# A nanobody against a Tenacibaculum PLAT domain-containing protein

A tryptophan near the end of the target's chain is the landmark of this site, on a strand just past a short loop of glutamate and glycine. The target is a PLAT domain-containing protein from Tenacibaculum, and the binder is a nanobody of 112 residues. All structures and effects described here come from models, and none has been checked by experiment.

Target sequence: MKEYLIWILLFTTATSSAQEKVFLNSGKTFKIEKKYYVNEIILNSDSTFIQRYYEFREKNGIESYKNSVPEIESNGTYSKSGKYYLFDQKSPNDFVNDYFKLTENKLIYLYCREGKWRKGARFKLKSE

Starting binder: EVQLVESGGGLVQAGGSLRLSCVASGIRISKHAMAWYRQPPGNERDWVATIVKGEIEYADSVKGRFTVSRDNAKNTLYLQMNSLEPEDTATYYCWDLNKEIWGQGTLVTVSS

Predicted starting complex, target first:
Amino acid sequence: MKEYLIWILLFTTATSSAQEKVFLNSGKTFKIEKKYYVNEIILNSDSTFIQRYYEFREKNGIESYKNSVPEIESNGTYSKSGKYYLFDQKSPNDFVNDYFKLTENKLIYLYCREGKWRKGARFKLKSE
Amino acid sequence: EVQLVESGGGLVQAGGSLRLSCVASGIRISKHAMAWYRQPPGNERDWVATIVKGEIEYADSVKGRFTVSRDNAKNTLYLQMNSLEPEDTATYYCWDLNKEIWGQGTLVTVSS
């Protein structure tokens, strides 16, 4: 009886401390050989993030992307910077922007052009 | 509270150089998108340059003559202005794109 309660509390504590939000951007590549992609951003409650980029020959790969090995994987931290958020990558790549905006259900990449913020790629919150 | 304080302006002859500084407090400039703007007498503010995590963009009118840099330890943004022309005469402002806050400005006058 007590052992079940201890295990339940430890298990519950571990899951609650690793709260995450998963955002997806997917579509077709613009390469000569047409492919499909998923770019996955995972924001953790401890201010860390993980990014994974996947490519597929077939469109059905998008639905089952988790069964595949990512082409590119990166990680780092994120923080709030005024009205916006900043990614701080351990090893920068072209699939993660420096700045982003969060809404209730979207992550929106930002870039700066001529001294102004512009919106880039949009990621939808994965419902779970 | 966030403050940006520009300095280094003054009178300079055409062809000369000046280095402007923008000292920040209340933020870490390495974490923000920062920009230089200028306001010529009687005109609107014009964008000069932007720095975002070491990526720098310049207005065409200053490209090749102006250089942005920053010293993260001093929390200071710099604008090195070379080959100055009379049309560079303006009050120069530091701008934090994230906080949307201006500095007080520093006047640069370029005489012919």
């Amino acid at each position: 009886m007590k052992e079940y309660l201890i295990w339940i509390l430890l298990f519950t504590t571990a899951t609650s401390s690793a709260q995450e939000k998963v955002f997806l951007n997917s579509g077709k590549t613009f390469k000569i050989e047409k492919k499909y992609y998923v770019n996955e951003i995972i924001l953790n409650s401890d201010s860390t993030f993980i990014q994974r980029y996947y490519e597929f020959r077939e469109k059905n790969g998008i639905e089952s992307y988790k069964n595949s090995v990512p082409e590119i994987e990166s990680n780092g931290t994120y923080s709030k910077s005024g009205k916006y958020y900043l990614f701080d990558q351990k090893s920068p790549n072209d699939f993660v922007n420096d700045y982003f905006k969060l809404t209730e259900n979207k992550l929106i990449y930002l870039y700066c052009r001529e001294g102004k913020w512009r919106k880039g790629a949009r990621f939808k919150l994965k419902s779970e | 509270e966030v403050q940006l304080v520009e300095s280094g302006g003054g009178l300079v002859q055409a062809g000369g150089s000046l280095r402007l500084s923008c000292v920040a407090s209340g933020i870490r400039i390495s974490k923000h998108a920062m920009a230089w703007y200028r306001q010529p007498p009687g005109n609107e503010r014009d964008w000069v340059a932007t720095i975002v995590k070491g990526e720098i963009e310049y207005a065409d009118s200053v490209k090749g003559r102006f250089t942005v840099s920053r010293d993260n330890a001093k929390n200071t943004l710099y604008l090195q202005m070379n080959s100055l022309e009379p049309e560079d005469t303006a009050t120069y402002y530091c701008w934090d794109l994230n906080k949307e806050i201006w500095g007080q400005g520093t006047l640069v006058t370029v005489s012919s």

Numbering runs sequentially along each chain and follows no antibody scheme. Each design mutates the incumbent, the best binder so far, and is compared with it.

## CDR1 and CDR3 beside the target's Ser81

What happens when the binder changes histidine 32 to tyrosine, alanine 33 to glutamate and asparagine 98 to arginine? The old histidine and asparagine hydrogen-bond to the target's Ser81, while the alanine rests on its Trp117 and makes a backbone hydrogen bond to its Tyr99. The combination is predicted to weaken binding greatly, and no reliable complex emerges. Larger side chains may crowd the interface, but no one mutation can be blamed.

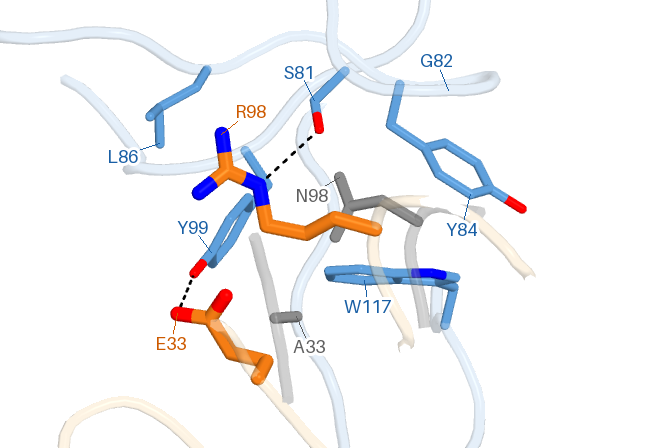
Asparagine 98 to arginine and alanine 33 to glutamate near target Ser81, Tyr99 and Trp117, with old side chains gray, new ones orange and target residues blue. In every panel, a dashed line is a polar contact in that particular model; the text goes by what most predictions agree on, which may be fewer bonds.

What about lysine 31 to arginine, histidine 32 to leucine and alanine 33 to lysine? Besides the CDR1 contacts just described, binder Lys31 lies against target Leu86, and its backbone hydrogen-bonds to target Ser81 and Tyr99. Binding is again predicted to weaken sharply, with the binder's placement uncertain. Both designs so far put a bigger, charged residue at 33 and replace His32, so either position could be responsible.

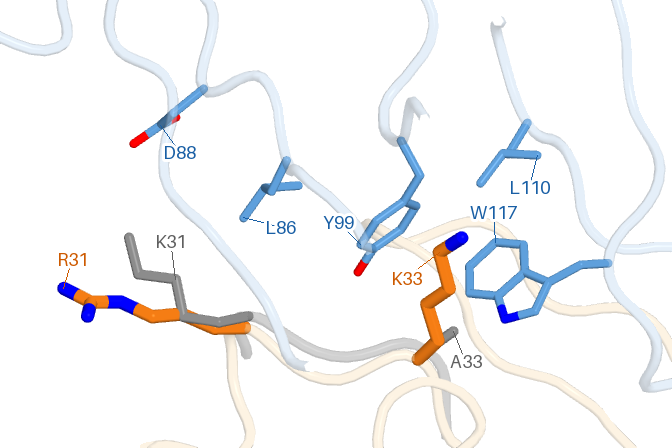
Alanine 33 to lysine and lysine 31 to arginine, overlaid on the incumbent's pose near target Leu86, Tyr99 and Trp117.

## CDR2, CDR1 and the surface around the target's Asp98

How does lysine 53 to arginine fare? This CDR2 lysine leans on target Asp98 and forms a salt bridge with it. The mutation is predicted to strengthen binding, and the design becomes the incumbent. Arginine keeps those contacts, adds a salt bridge to target Asp88, hydrogen-bonds to the backbone of target Phe87, and packs against the neighboring Leu86 and Tyr99. Its broad guanidinium group can probably serve several partners that lysine's single amine cannot span.

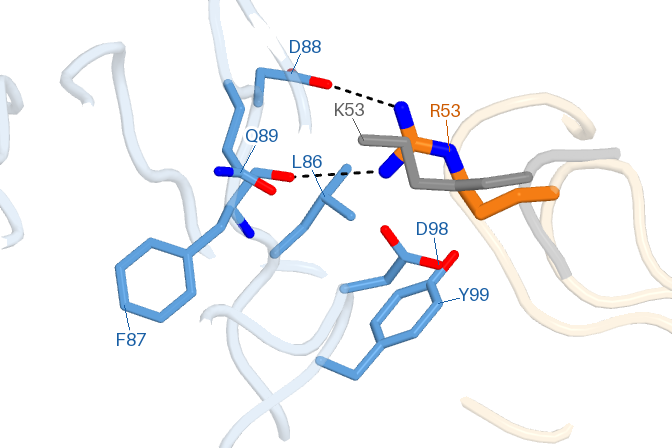
Lysine 53 to arginine among target Leu86, Phe87, Asp88, Asp98 and Tyr99.

What follows from valine 52 to isoleucine, arginine 53 to leucine and leucine 97 to lysine? Binder Val52 touches target Tyr99 and Cys112, and Arg53 bridges the aspartates. Binder Leu97 covers target Gly115 and Trp117, with a backbone hydrogen bond to the latter. A large weakening of binding is predicted, without a dependable pose. Removing charge from an acidic patch and adding it to a nonpolar contact are both plausible causes.

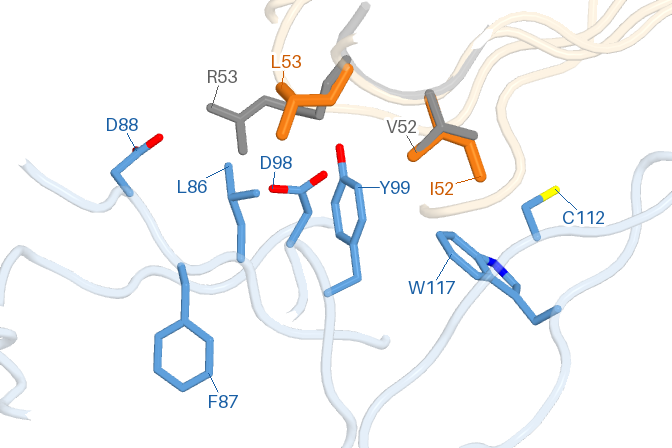
Arginine 53 to leucine and valine 52 to isoleucine, overlaid on the incumbent's pose near target Asp88, Asp98, Tyr99 and Cys112.

Does methionine 34 to leucine matter? This CDR1 methionine has no lasting contact with the target. Predicted binding is essentially unchanged, and the incumbent stays. Leucine also makes no steady contact, although binder Lys31 slips off target Leu86. A similar nonpolar side chain away from the target probably has little to alter.

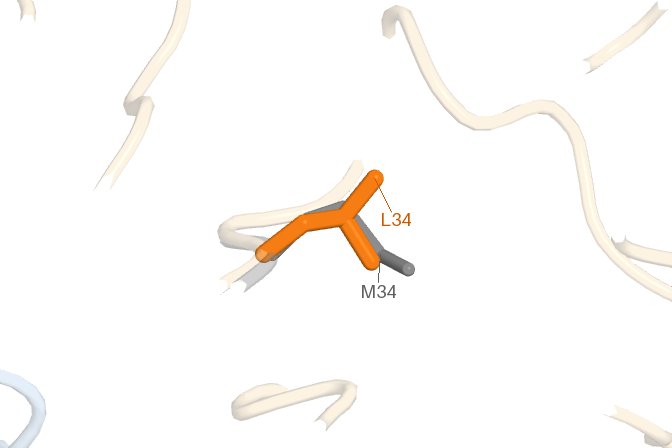
Methionine 34 to leucine, with no target residue near enough to draw.

What does lysine 31 to serine do? In the incumbent, the lysine makes a salt bridge to target Asp88 on top of its earlier contacts. The mutation is predicted to weaken binding. Of those contacts, serine retains only the backbone hydrogen bond to target Tyr99. It is presumably too short to cover target Leu86, and it has no charge to offer the aspartate.

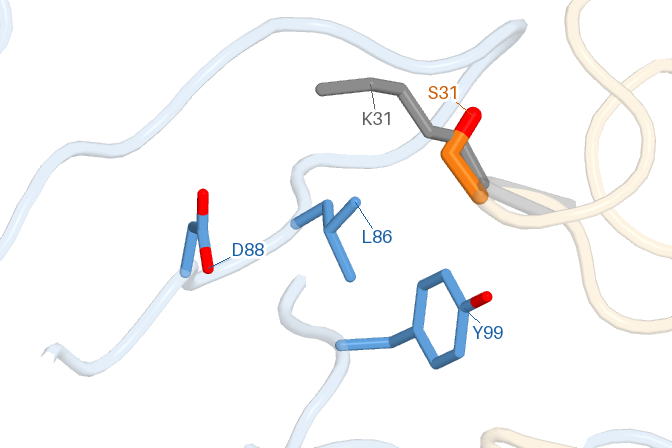
Lysine 31 to serine beside target Leu86, Asp88 and Tyr99.

## The target's Arg113 to Trp117 stretch and the Ser81 edge

How does the binder respond to glutamate 57 to aspartate, leucine 97 to phenylalanine and asparagine 98 to glycine? Its Glu57 touches target Arg113 and Glu114 and hydrogen-bonds to the Glu114 backbone, despite their like charges. Its Leu97 lies on target Gly115 and Trp117, and its Asn98 hydrogen-bonds to target Ser81 and the Lys83 backbone. Together these mutations are predicted to weaken binding severely, leaving no trustworthy arrangement. Their separate costs cannot be read from this design.

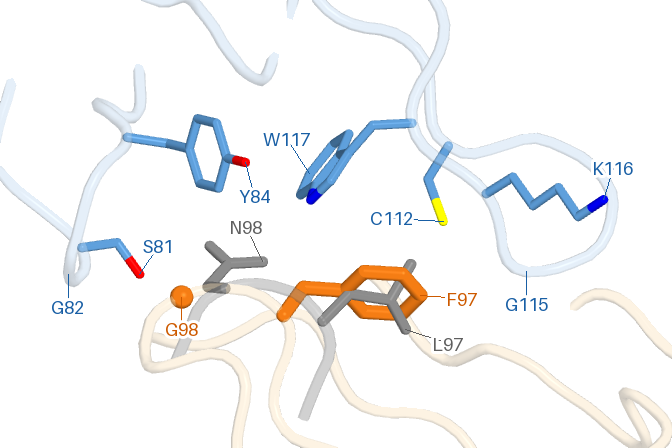
Leucine 97 to phenylalanine and asparagine 98 to glycine near target Ser81, Gly115 and Trp117.

And glutamate 57 to aspartate alone? Here the only side chain changed is the one reaching target Arg113 and the Glu114 backbone. Weaker binding is predicted, though the loss is smaller than with all three mutations. Aspartate merely grazes target Glu114. Since the charge is the same, the missing methylene probably leaves it short of the hydrogen bond.

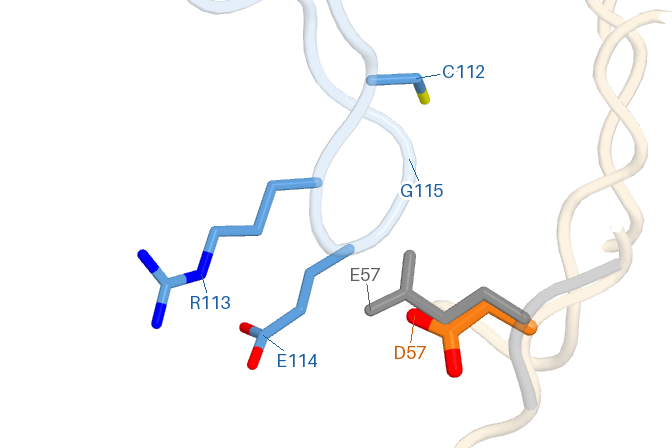
Glutamate 57 to aspartate beside target Arg113, Glu114 and Gly115.

What comes of histidine 32 to phenylalanine? The histidine hydrogen-bonds to target Ser81 and, through its backbone, to target Tyr99. This swap is predicted to weaken binding. The new ring packs against target Ser81 and Leu86 but makes neither hydrogen bond, and binder Lys31 loses its hold on target Leu86 and Asp88. The added packing apparently does not repay the lost polar contacts and the disturbed neighbor.

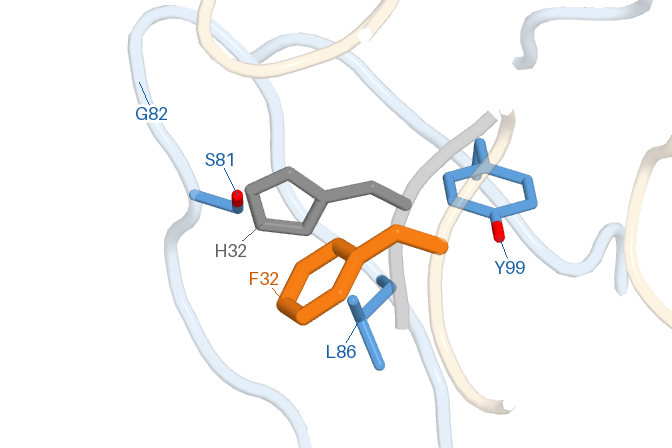
Histidine 32 to phenylalanine near target Ser81, Leu86 and Tyr99.

What is the effect of leucine 97 to glutamine? The leucine sits against target Gly115 and the Trp117 ring. This single mutation is predicted to weaken binding greatly, and the binder finds no convincing position. Glutamine is similar in size, so the likely trouble is a polar amide pressed against a nonpolar surface.

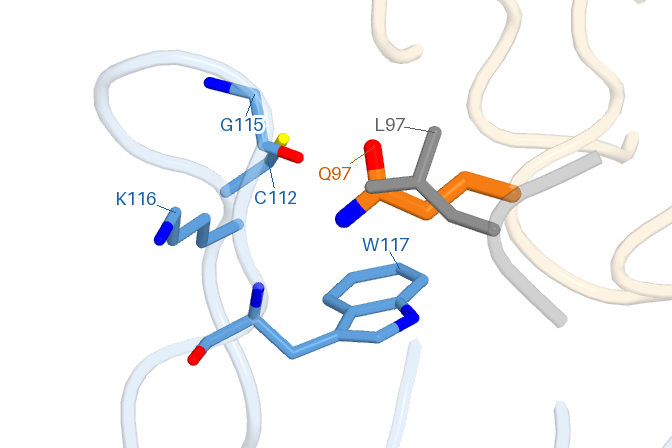
Leucine 97 to glutamine beside target Gly115, Lys116 and Trp117.

How about leucine 97 to arginine? The same contacts with target Gly115 and Trp117 are involved. Once more, predicted binding weakens drastically and no credible complex forms. Arginine can stack on aromatic rings, but here it would probably bury a bulky positive group close to target Lys116.

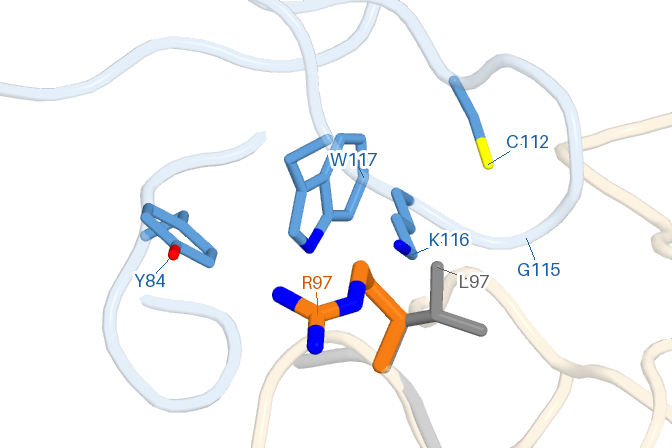
Leucine 97 to arginine, overlaid on the incumbent's pose near target Gly115, Lys116 and Trp117.

Where does asparagine 98 to phenylalanine lead? The asparagine hydrogen-bonds to the side chain and backbone of target Ser81, and its own backbone pairs with that of target Lys83. The design is predicted to weaken binding. Phenylalanine packs widely, against the target's Ser81, Tyr84, Tyr85, Leu86, Tyr99 and Trp117, but loses the hydrogen bonds. Well-placed polar groups seem to be worth more here than broad contact.

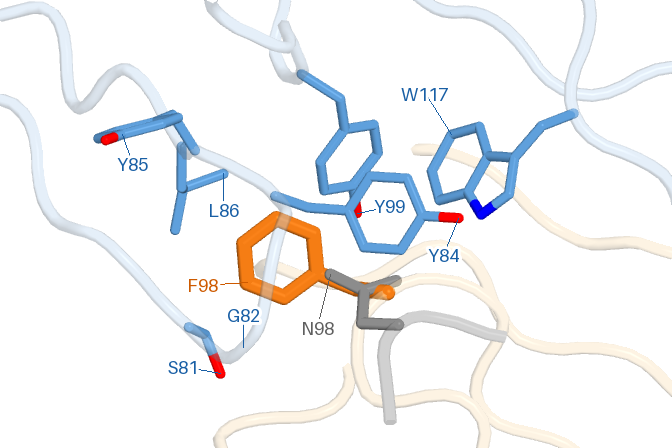
Asparagine 98 to phenylalanine among target Ser81, Tyr84, Leu86, Tyr99 and Trp117.

## Around the target's Tyr99 and Gly82

What results from arginine 28 to glutamate, lysine 31 to arginine and alanine 33 to glycine? Binder Arg28 has no steady partner, Lys31 reaches target Leu86 and Asp88, and Ala33 rests on target Trp117. The set is predicted to strengthen binding, and all three mutations pass into the new incumbent.

Binder Arg31 keeps the lysine's contacts and adds a hydrogen bond to target Ser79, while Glu28 stays free and Gly33 only brushes target Tyr99 and Trp117. That tryptophan now packs against binder Val52 and hydrogen-bonds to binder Asn98, though its bond to the Leu97 backbone disappears. Arginine's reach and the room left by glycine may both help, but neither is tested alone.

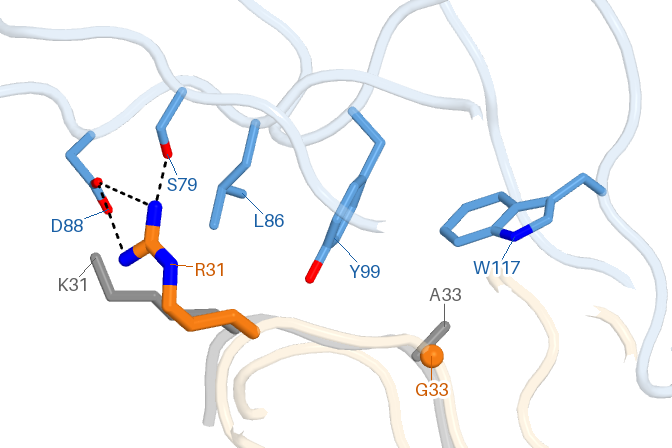
Lysine 31 to arginine and alanine 33 to glycine near target Ser79, Asp88, Tyr99 and Trp117.

What does serine 30 to tryptophan change? The serine makes only glancing contact with target Tyr99. The prediction is that binding weakens. Tryptophan engages that tyrosine no better, and binder Arg53 loses its salt bridge to target Asp88. The cost may be indirect, since the new ring's own contacts do not explain it.

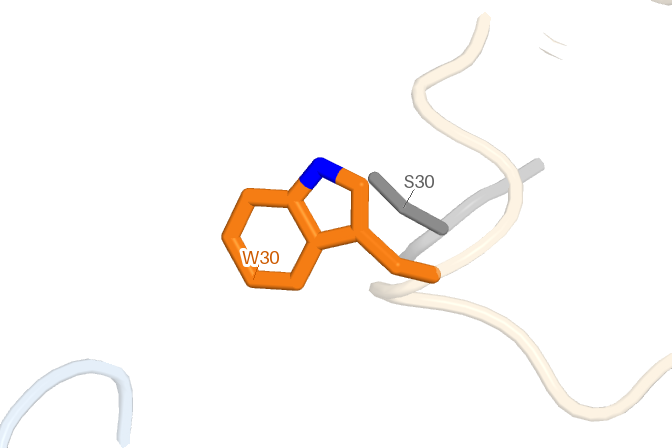
Serine 30 to tryptophan, with no target residue near enough to draw.

How does glycine 33 to aspartate turn out? The glycine lies just within reach of target Tyr99 and Trp117. Binding is predicted to weaken by a wide margin, with no well-defined pose. The space beside these rings probably cannot house a larger, charged group, which also fits the earlier designs carrying glutamate or lysine here.

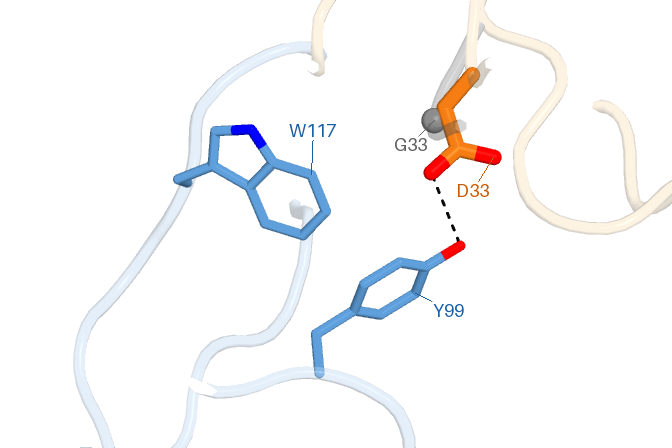
Glycine 33 to aspartate beside target Tyr99 and Trp117.

What happens with lysine 99 to glutamate? This CDR3 lysine rests against target Gly82. The charge reversal is predicted to strengthen binding and is carried forward. Glutamate touches the same glycine, and binder Glu100 gains a hydrogen bond to target Tyr84. That bond also appears in less successful designs, so it is an incomplete explanation. A negative charge may simply suit the vicinity of target Lys83.

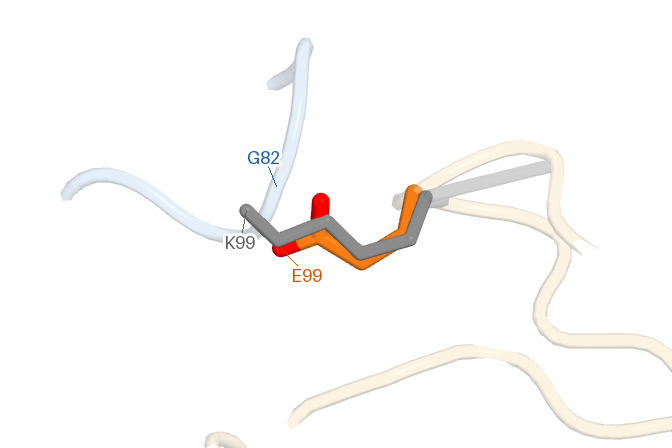
Lysine 99 to glutamate next to target Gly82.

What of valine 52 to alanine, glutamate 55 to asparagine and leucine 97 to valine? Binder Val52 packs against target Tyr99, Cys112 and Trp117, Glu55 has no steady contact, and Leu97 covers target Gly115, Lys116 and Trp117. These mutations are predicted to weaken binding, so the incumbent stands. Alanine hardly reaches the valine's partners and Asn55 stays free, while Val97 keeps the leucine's partners and adds target Cys112. Lost packing at 52 is a likely cause, but framework contacts with target Gly115 shift too.

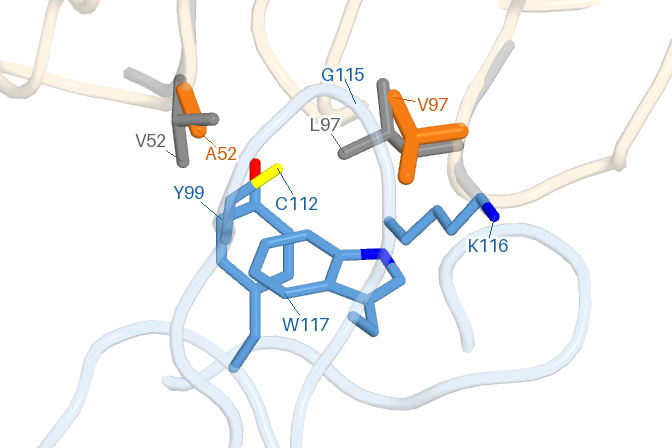
Leucine 97 to valine and valine 52 to alanine near target Tyr99, Cys112 and Trp117.

## The whole interface

The best design overall carries arginine 28 to glutamate, lysine 31 to arginine, alanine 33 to glycine, lysine 53 to arginine and lysine 99 to glutamate. It is predicted to bind far more strongly than the starting nanobody, with a confidently modelled interface.

Final binder: EVQLVESGGGLVQAGGSLRLSCVASGIEISRHGMAWYRQPPGNERDWVATIVRGEIEYADSVKGRFTVSRDNAKNTLYLQMNSLEPEDTATYYCWDLNEEIWGQGTLVTVSS

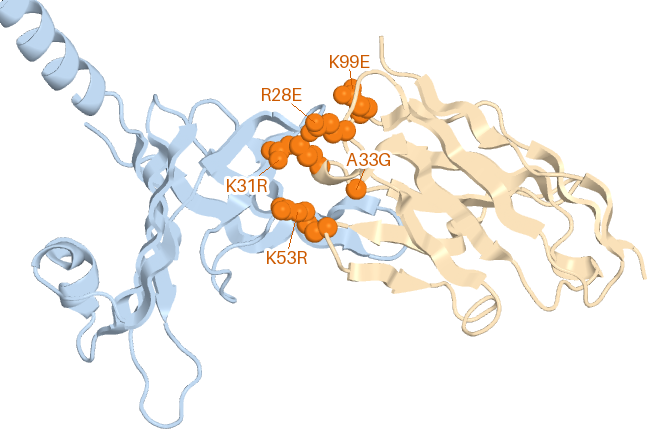
The final complex, with the target pale blue, the binder pale orange and side chains that differ from the start as orange spheres.

Against the target's Tyr99, Cys112 and Trp117, the predictions favor compact, nonpolar binder residues: valine at 52, leucine at 97, and glycine or alanine at 33. They favor long, positive side chains at binder positions 31 and 53, where arginines reach target Asp88 and pack against target Leu86.

Around the target's Ser81, they favor the binder's polar His32 and Asn98, with glutamates at 99 and 100 near target Gly82 and Lys83. The binder's Glu57 and framework Tyr37 hydrogen-bond to the backbone of target Glu114 and Gly115, respectively, and its Trp47 packs against that loop.

The changes to avoid, by these predictions, are a charge at binder position 33, a polar or charged side chain at 97, shorter residues at 31 or 57, tryptophan at 30, and phenylalanine in place of the polar residues at 32 and 98.